The target is an ATPase from Chloroflexota, or possibly one domain of it.

Target sequence: MKTNATTAEREIVVTRLLDAPRELVFDAFTQREHVVNWWVPGGTTIHEYDSRPGGLWRYSMPGPDGALLPFRIEFIEVDRPARLVYDFGVDAEGAPEPVRTSVTFEEERGKTRVTLHLMFTTVAAREEAAQYGASAGAQQALGNLAGYLATL

The starting design is a helical minibinder of 67 residues: MKAMIEKEVEEFREFLEEKKIKASEVDEQLKRVEKFAEKLNKNPYFGEEFVEDLKEKMKRELEKLLQ

Structure prediction before any mutation:
């Protein structure tokens, strides 16, 4: 009998304690006016933004050739202020499978512990993402978020 | 991840051919590639290793114009 790969073998998990209340941190992940300050670089164009379950955040950044590199977020579960689930991927036909991401927001002594679960469909996809620095990249993004939250 | 890099490099190569980018323009294109890489690295899903691999491959396409 064959054993399927466990969830842990197909995930990358990153956590950070952020110095802000849960509702603000949750809103920083889900509100247009916040995500544009930490999630994406300057020059990003937003084509569509709807953070309700089933909604899309479609955006593009210019490449070195001036052509737009298109991305999308599909919101799946939005349980304010505790849990968010979305799919991140390239906004193009024939694009690779999106990365499902689960985010939990837990209160710790007036601060918020954010835990990101990047969930891949195969162990091979997870290992490839790890080789390309996905864990460090996700941690860096939470650092950018921490910096942004400090300005509020 | 690797498939996305290959697609983006192919598109960049096509751009260089379609616009007939000259050897004299390589330094300008290198600056654009560097700036693009810096911006891409801010995205939560694109770690330094990914961005460096993509950048290196785009630079190789530009270096071919000098030969």
């Amino acid at each position: 009998m064959k054993t399927n790969a466990t969830t842990a073998e197909r995930e990358i998990v990153v956590t950070r304690l952020l110095d802000a209340p849960r509702e603000l941190v949750f809103d920083a992940f889900t509100q247009r006016e916040h995500v544009v300050n930490w999630w994406v670089p300057g020059g990003t164009t937003i084509h569509e933004y709807d953070s309700r379950p089933g909604g899309l955040w479609r955006y593009s950044m210019p490449g070195p050739d001036g052509a737009l590199l298109p991305f999308r977020i599909e919101f799946i579960e939005v349980d304010r202020p505790a849990r968010l689930v979305y799919d991140f991927g390239v906004d193009a036909e024939g694009a690779p499978e999106p990365v499902r991401t689960s985010v939990t927001f837990e209160e710790e002594r007036g601060k918020t512990r954010v835990t990101l679960h990047l969930m891949f469909t195969t162990v091979a996809a997870r290992e490839e993402a790890a080789q390309y620095g996905a864990s460090a990249g996700a941690q860096q993004a939470l650092g950018n978020l921490a910096g942004y939250l400090a300005t509020l | 991840m690797k498939a996305m890099i290959e697609k983006e490099v192919e598109e960049f190569r096509e751009f260089l051919e379609e616009k007939k980018i000259k050897a004299s323009e390589v330094d300008e294109q290198l600056k654009r590639v560097e700036k693009f890489a810096e911006k891409l690295n801010k995205n939560p899903y694109f770690g330094e290793e990914f961005v460096e691999d993509l950048k290196e491959k785009m630079k190789r396409e530009l270096e071919k114009l000098l030969q």

On the target, the site spans nonpolar strand residues (Met61, Leu69, Phe71, Phe88, Val90), an edge at Pro64 and Asp65, and a largely helical stretch from Glu128 to Asn144. All structures are computed, and effects on binding are estimated by a model rather than measured. Each variant is made from, and compared with, the best design so far, called the working design.

The first variant pairs F15Y with E49F. Binder Phe15 rests on target Asp65, and binder Glu49 on target Tyr132. The pair is predicted to diminish binding. Both partners are kept and Phe49 adds a backbone hydrogen bond, but binder Met4 and Lys39 lose contacts, which may outweigh that gain.

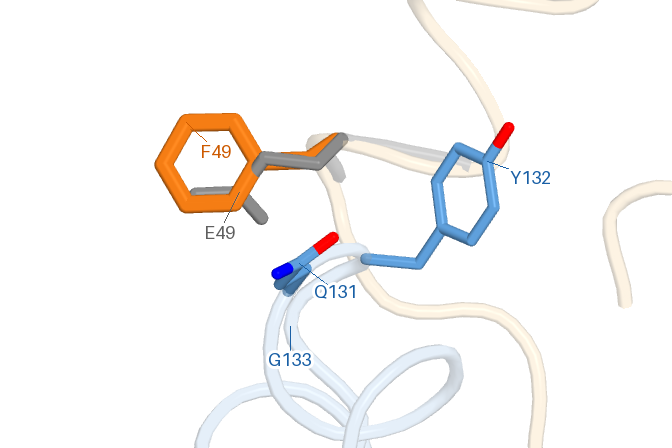
E49F with target Gln131, Tyr132 and Gly133, showing the old side chain gray, the new one orange and target residues blue. These views use one predicted model apiece and draw its polar contacts as dashes; the text counts only contacts that most of the models share.

F12I and R32H replace two binder residues that lie against target Pro64. The calculation strongly disfavors them and cannot place the binder reliably. Packing around that proline may matter, though neither swap can be blamed alone.

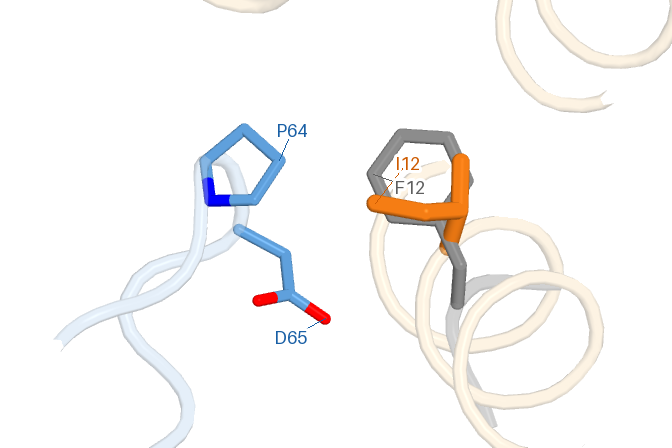
F12I with target Pro64 and Asp65.

E48Q neutralizes a third-helix glutamate that only grazes target Tyr132. Predicted binding is about unchanged, and the swap is not kept. Glutamine stays just as peripheral, which probably explains this, although binder Pro44 loses a backbone hydrogen bond.

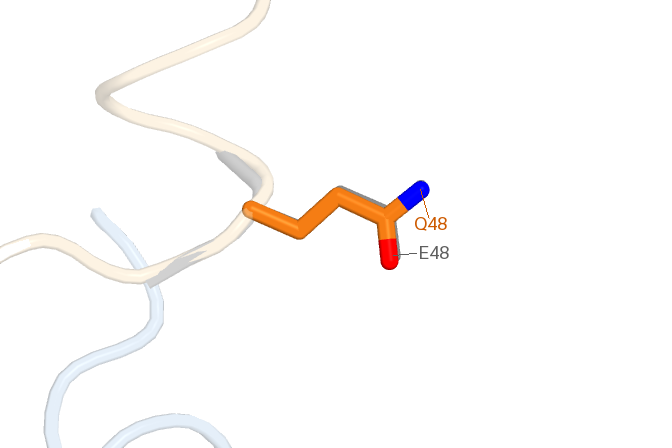
E48Q, with no target residue near enough to draw.

M1I changes the binder's first residue, which leans on target Glu128 and Tyr132. This variant is expected to be a weaker binder. Isoleucine packs against target Ala129 instead of Glu128, while binder Met4 leaves target Leu69 and Phe71 and binder Lys39 loses a hydrogen bond. The branched side chain may unsettle the first helix.

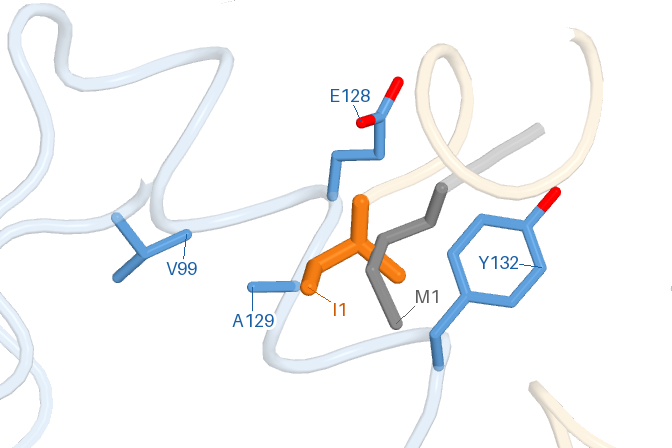
M1I with target Val99, Glu128, Ala129 and Tyr132.

K39Y comes with F50I. Binder Lys39 touches target Pro41 and hydrogen-bonds to the Gly42 backbone; binder Phe50 meets target Tyr132 through packing and a backbone hydrogen bond. The swaps are predicted to diminish binding greatly, leaving no dependable model of the complex. Either lost side chain could be responsible.

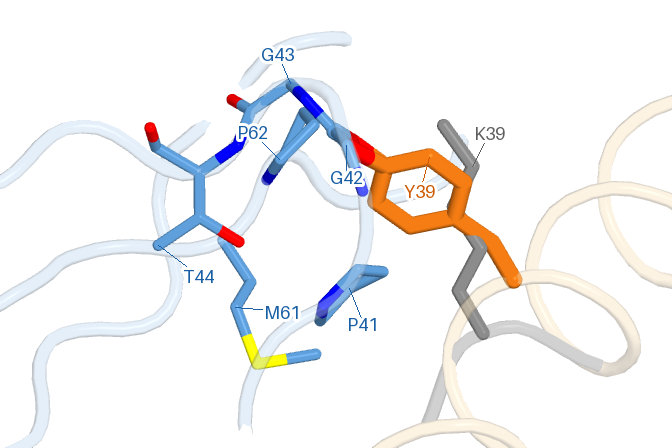
K39Y near target Pro41, Gly42 and Met61.

M1N and E49W alter two binder residues touching target Tyr132, with Met1 also against target Glu128. A much weaker binder is expected. Its placement is uncertain, so contacts cannot distinguish the effect of polar asparagine from that of bulky tryptophan.

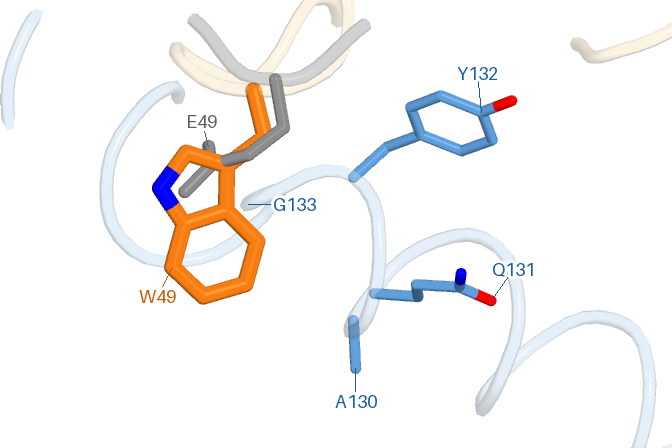
E49W with target Ala130 through Gly133.

Q29E and M58R put charges at binder positions near target Pro64, which Gln29 brushes and Met58 packs against. The calculation disfavors the pair. The binder shifts, its Arg58 makes little contact, and its Glu29 lies near target Asp65. Lost packing and repulsion between the acids are both plausible costs.

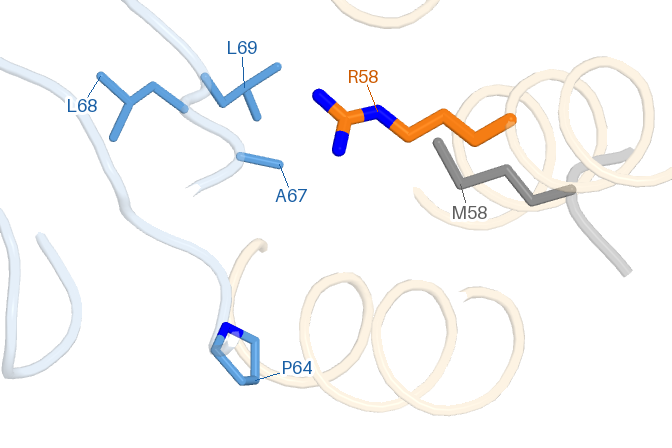
M58R with target Pro64, Ala67, Leu68 and Leu69.

G47I adds a side chain in the binder's loop, where glycine skims target Tyr132, Gly133 and Gly137. It is predicted to diminish binding sharply, and no trustworthy docking emerges. Isoleucine may lack room, or the loop may need backbone angles that suit glycine.

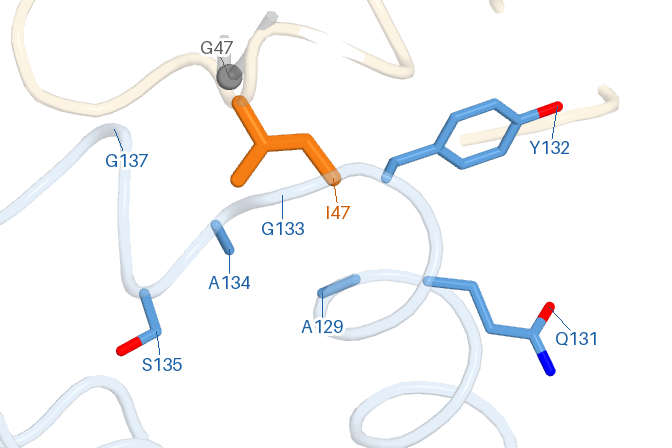
G47I, overlaid on the working design's pose, near target Tyr132, Gly133 and Gly137.

K42R and F50V change binder residues that contact target Pro41 and Tyr132, respectively. The variant is heavily disfavored by the calculation, with no settled position on the target. Losing the ring is the larger chemical change, but arginine may contribute.

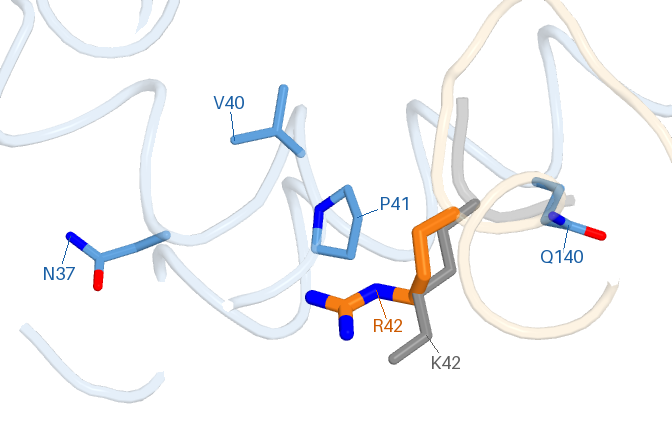
K42R with target Asn37, Val40, Pro41 and Gln140.

K2R replaces a binder lysine whose backbone hydrogen-bonds to target Glu128. Binding is expected to stay much the same, and lysine is retained. Arginine preserves both the bond and the positive charge, probably making the two interchangeable.

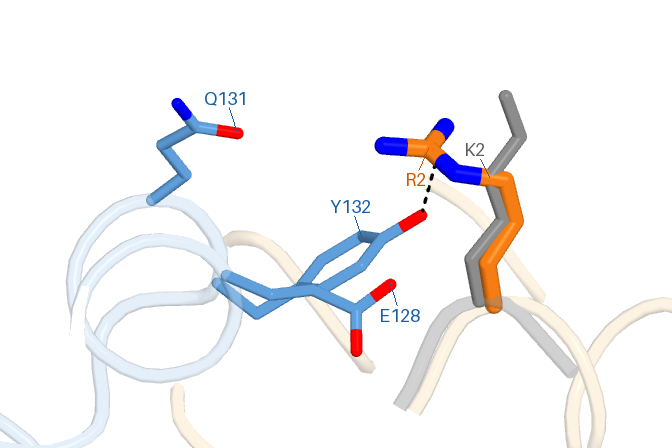
K2R with target Glu128, Gln131 and Tyr132.

P44V replaces the binder's loop proline, which sits against target Trp39 and Ala141 and shares a backbone hydrogen bond with Ala138. The prediction is a weaker binder. Valine keeps the packing but loses the bond, suggesting a change in loop shape.

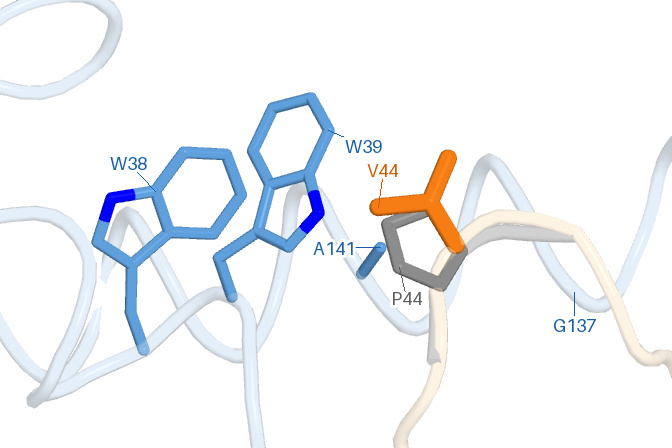
P44V with target Trp38, Trp39, Gly137 and Ala141.

F50T puts a small polar residue where the binder's ring meets target Tyr132. This swap alone is predicted to diminish binding greatly, leaving the bound arrangement unresolved. The ring likely supports the interface, the binder's own fold, or both.

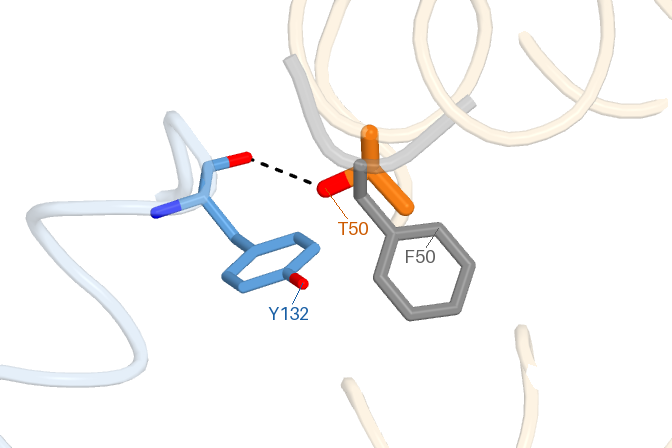
F50T with target Tyr132.

L40Y and F50L change the binder's leucine on target Met61 and its phenylalanine on target Tyr132. The result is expected to be a far weaker binder, and it cannot be placed with confidence. Tyrosine may crowd the site, but the shared outcome of all four Phe50 replacements suggests that ring is needed.

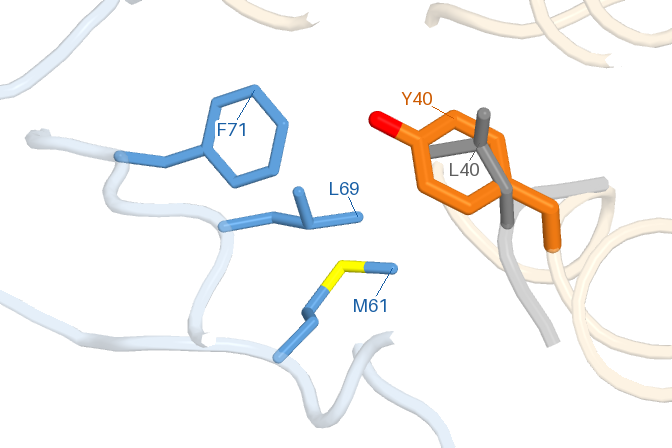
L40Y with target Met61, Leu69 and Phe71.

K2L removes the charge from the binder lysine whose backbone bonds to target Glu128. The calculation disfavors it. The bond survives, so contacts offer no explanation. Since arginine is tolerated, a positive charge near that glutamate may help.

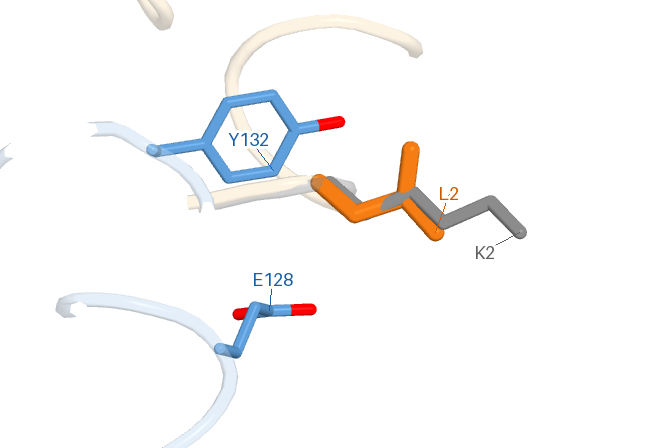
K2L with target Glu128 and Tyr132.

E11M replaces a first-helix glutamate that scarcely reaches target Asp65. It is predicted to boost binding and enters the working design. Methionine packs against target Pro70 and Ala92. Nearby, binder Ala3 gains target Pro96, and binder Met4 trades target Leu69 and Phe71 for Phe88. New nonpolar contact and the removal of an acid near another acid probably both help.

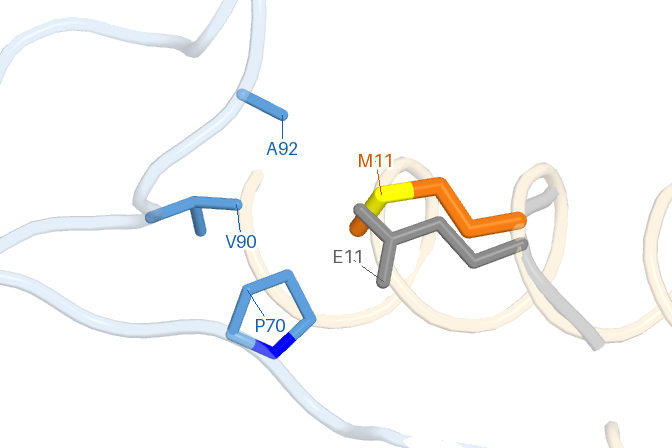
E11M with target Pro70, Val90 and Ala92, the earlier binder overlaid on the variant's pose.

R32L removes a second-helix arginine that now touches target Pro64 and forms a salt bridge with Asp65. The calculation favors this swap, and it is carried forward. Leucine touches both residues, while binder Lys19 takes over the salt bridge and hydrogen-bonds to the target's Asp65 backbone. The benefit may come from keeping the packing while a better-placed residue supplies the charge.

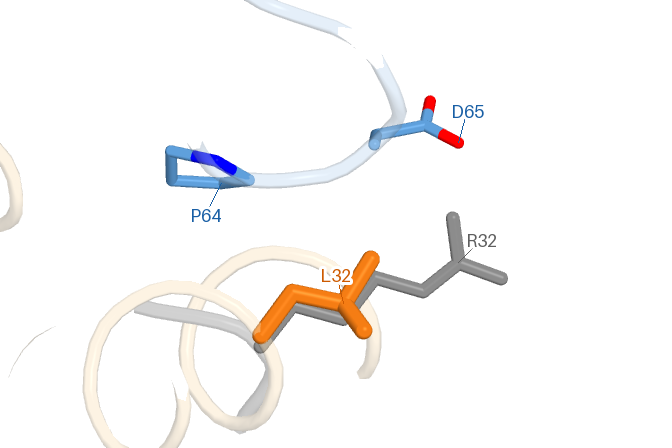
R32L with target Pro64 and Asp65.

L32V shortens that leucine on target Pro64 and Asp65, while N43L replaces a binder asparagine hydrogen-bonded to target Tyr59. Together they are predicted to diminish binding greatly. Binder Leu43 gains target Val40, Pro41 and Met61, but the Tyr59 bond disappears, and binder Val32 and Lys19 both lose target Asp65. The added packing apparently cannot repay these losses.

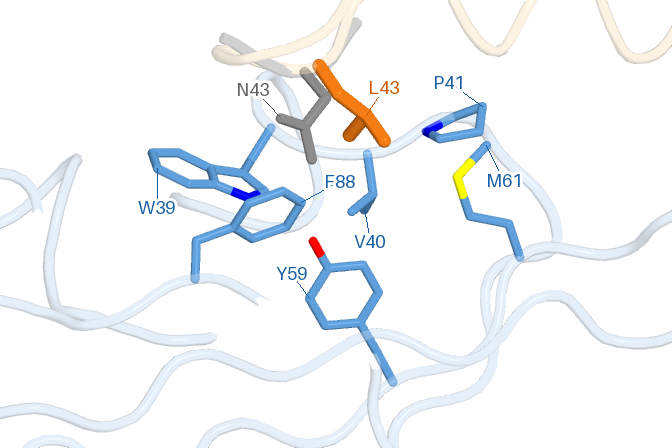
N43L near target Val40, Pro41, Tyr59 and Met61.

N43E and P44N change the binder asparagine bonded to target Tyr59 and the proline nestled against target Trp39, Ala138 and Ala141. This variant is expected to be a stronger binder and becomes the working design. The binder's Glu43 backbone hydrogen-bonds to target Asn144, its Asn44 meets target Gln140, and its Lys7 and Glu8 reach target Val90. The loop seems to reseat favorably, even though binder Tyr45 loses target Tyr86. Neither swap can be credited alone.

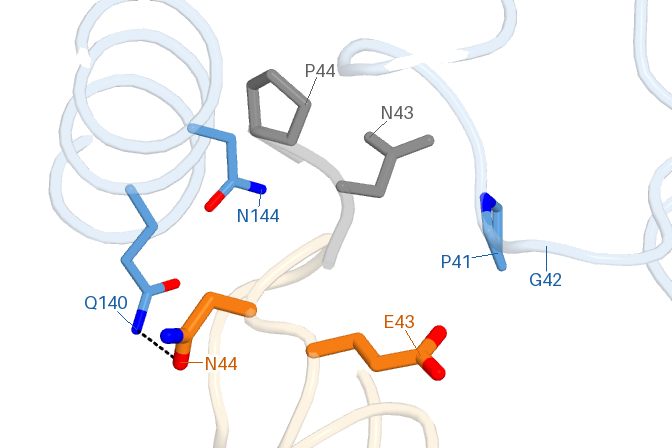
P44N and N43E with target Pro41, Gly42, Gln140 and Asn144, the earlier binder overlaid on the variant's pose.

L32K and L54M replace two binder leucines, the first against target Asp65 and the second just within reach of target Leu69. The calculation shows no clear preference, so neither is adopted. Lysine adds a salt bridge to Asp65, and methionine only grazes target Met61. With binder Lys19 already paired to that acid, another charge may add little.

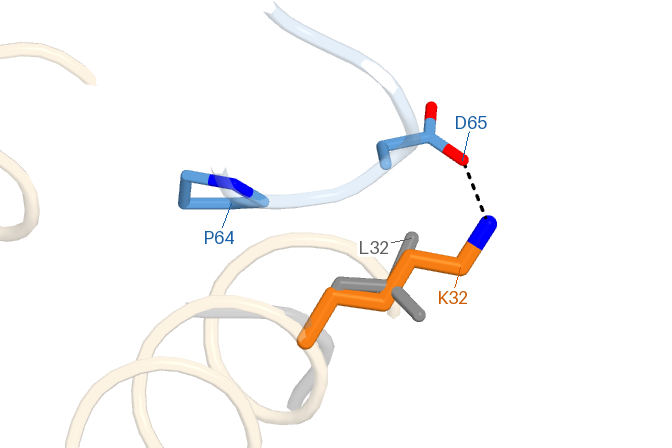
L32K with target Pro64 and Asp65.

The best design overall carries E11M, R32L, N43E and P44N. It is expected to be a much stronger binder than the starting design, and its interface is modelled with confidence.

Final sequence: MKAMIEKEVEMFREFLEEKKIKASEVDEQLKLVEKFAEKLNKENYFGEEFVEDLKEKMKRELEKLLQ

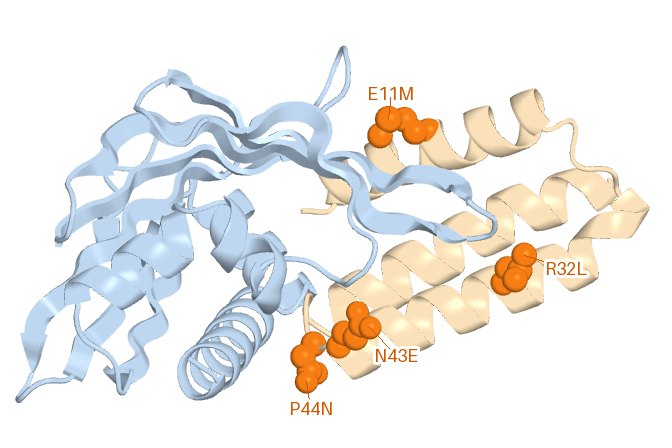
The final complex, with the target pale blue, the binder pale orange and side chains changed from the start as orange spheres.

The predictions favor a binder that covers the target's strands with nonpolar side chains. Binder Met4 lies on target Phe71, Phe88 and Val90, Met11 on target Pro70 and Ala92, and Leu40 and Phe46 on target Met61, while binder Phe12, Val33, Phe36 and Met58 surround target Pro64. Of these, only position 11 is tested in isolation. At target Asp65, the favored arrangement is leucine at binder position 32 with a salt bridge from Lys19. Around target Glu128 and Tyr132, the calculation prefers binder Met1, a positive residue at 2, glycine at 47 and phenylalanine at 50. Toward target Gln140 and Asn144, it favors the polar binder pair Glu43 and Asn44.

The predictions argue most strongly against shrinking binder Phe50 or putting bulk at Gly47. They also suggest avoiding acids near target Asp65, and nonpolar packing gained at the expense of the salt bridge to it.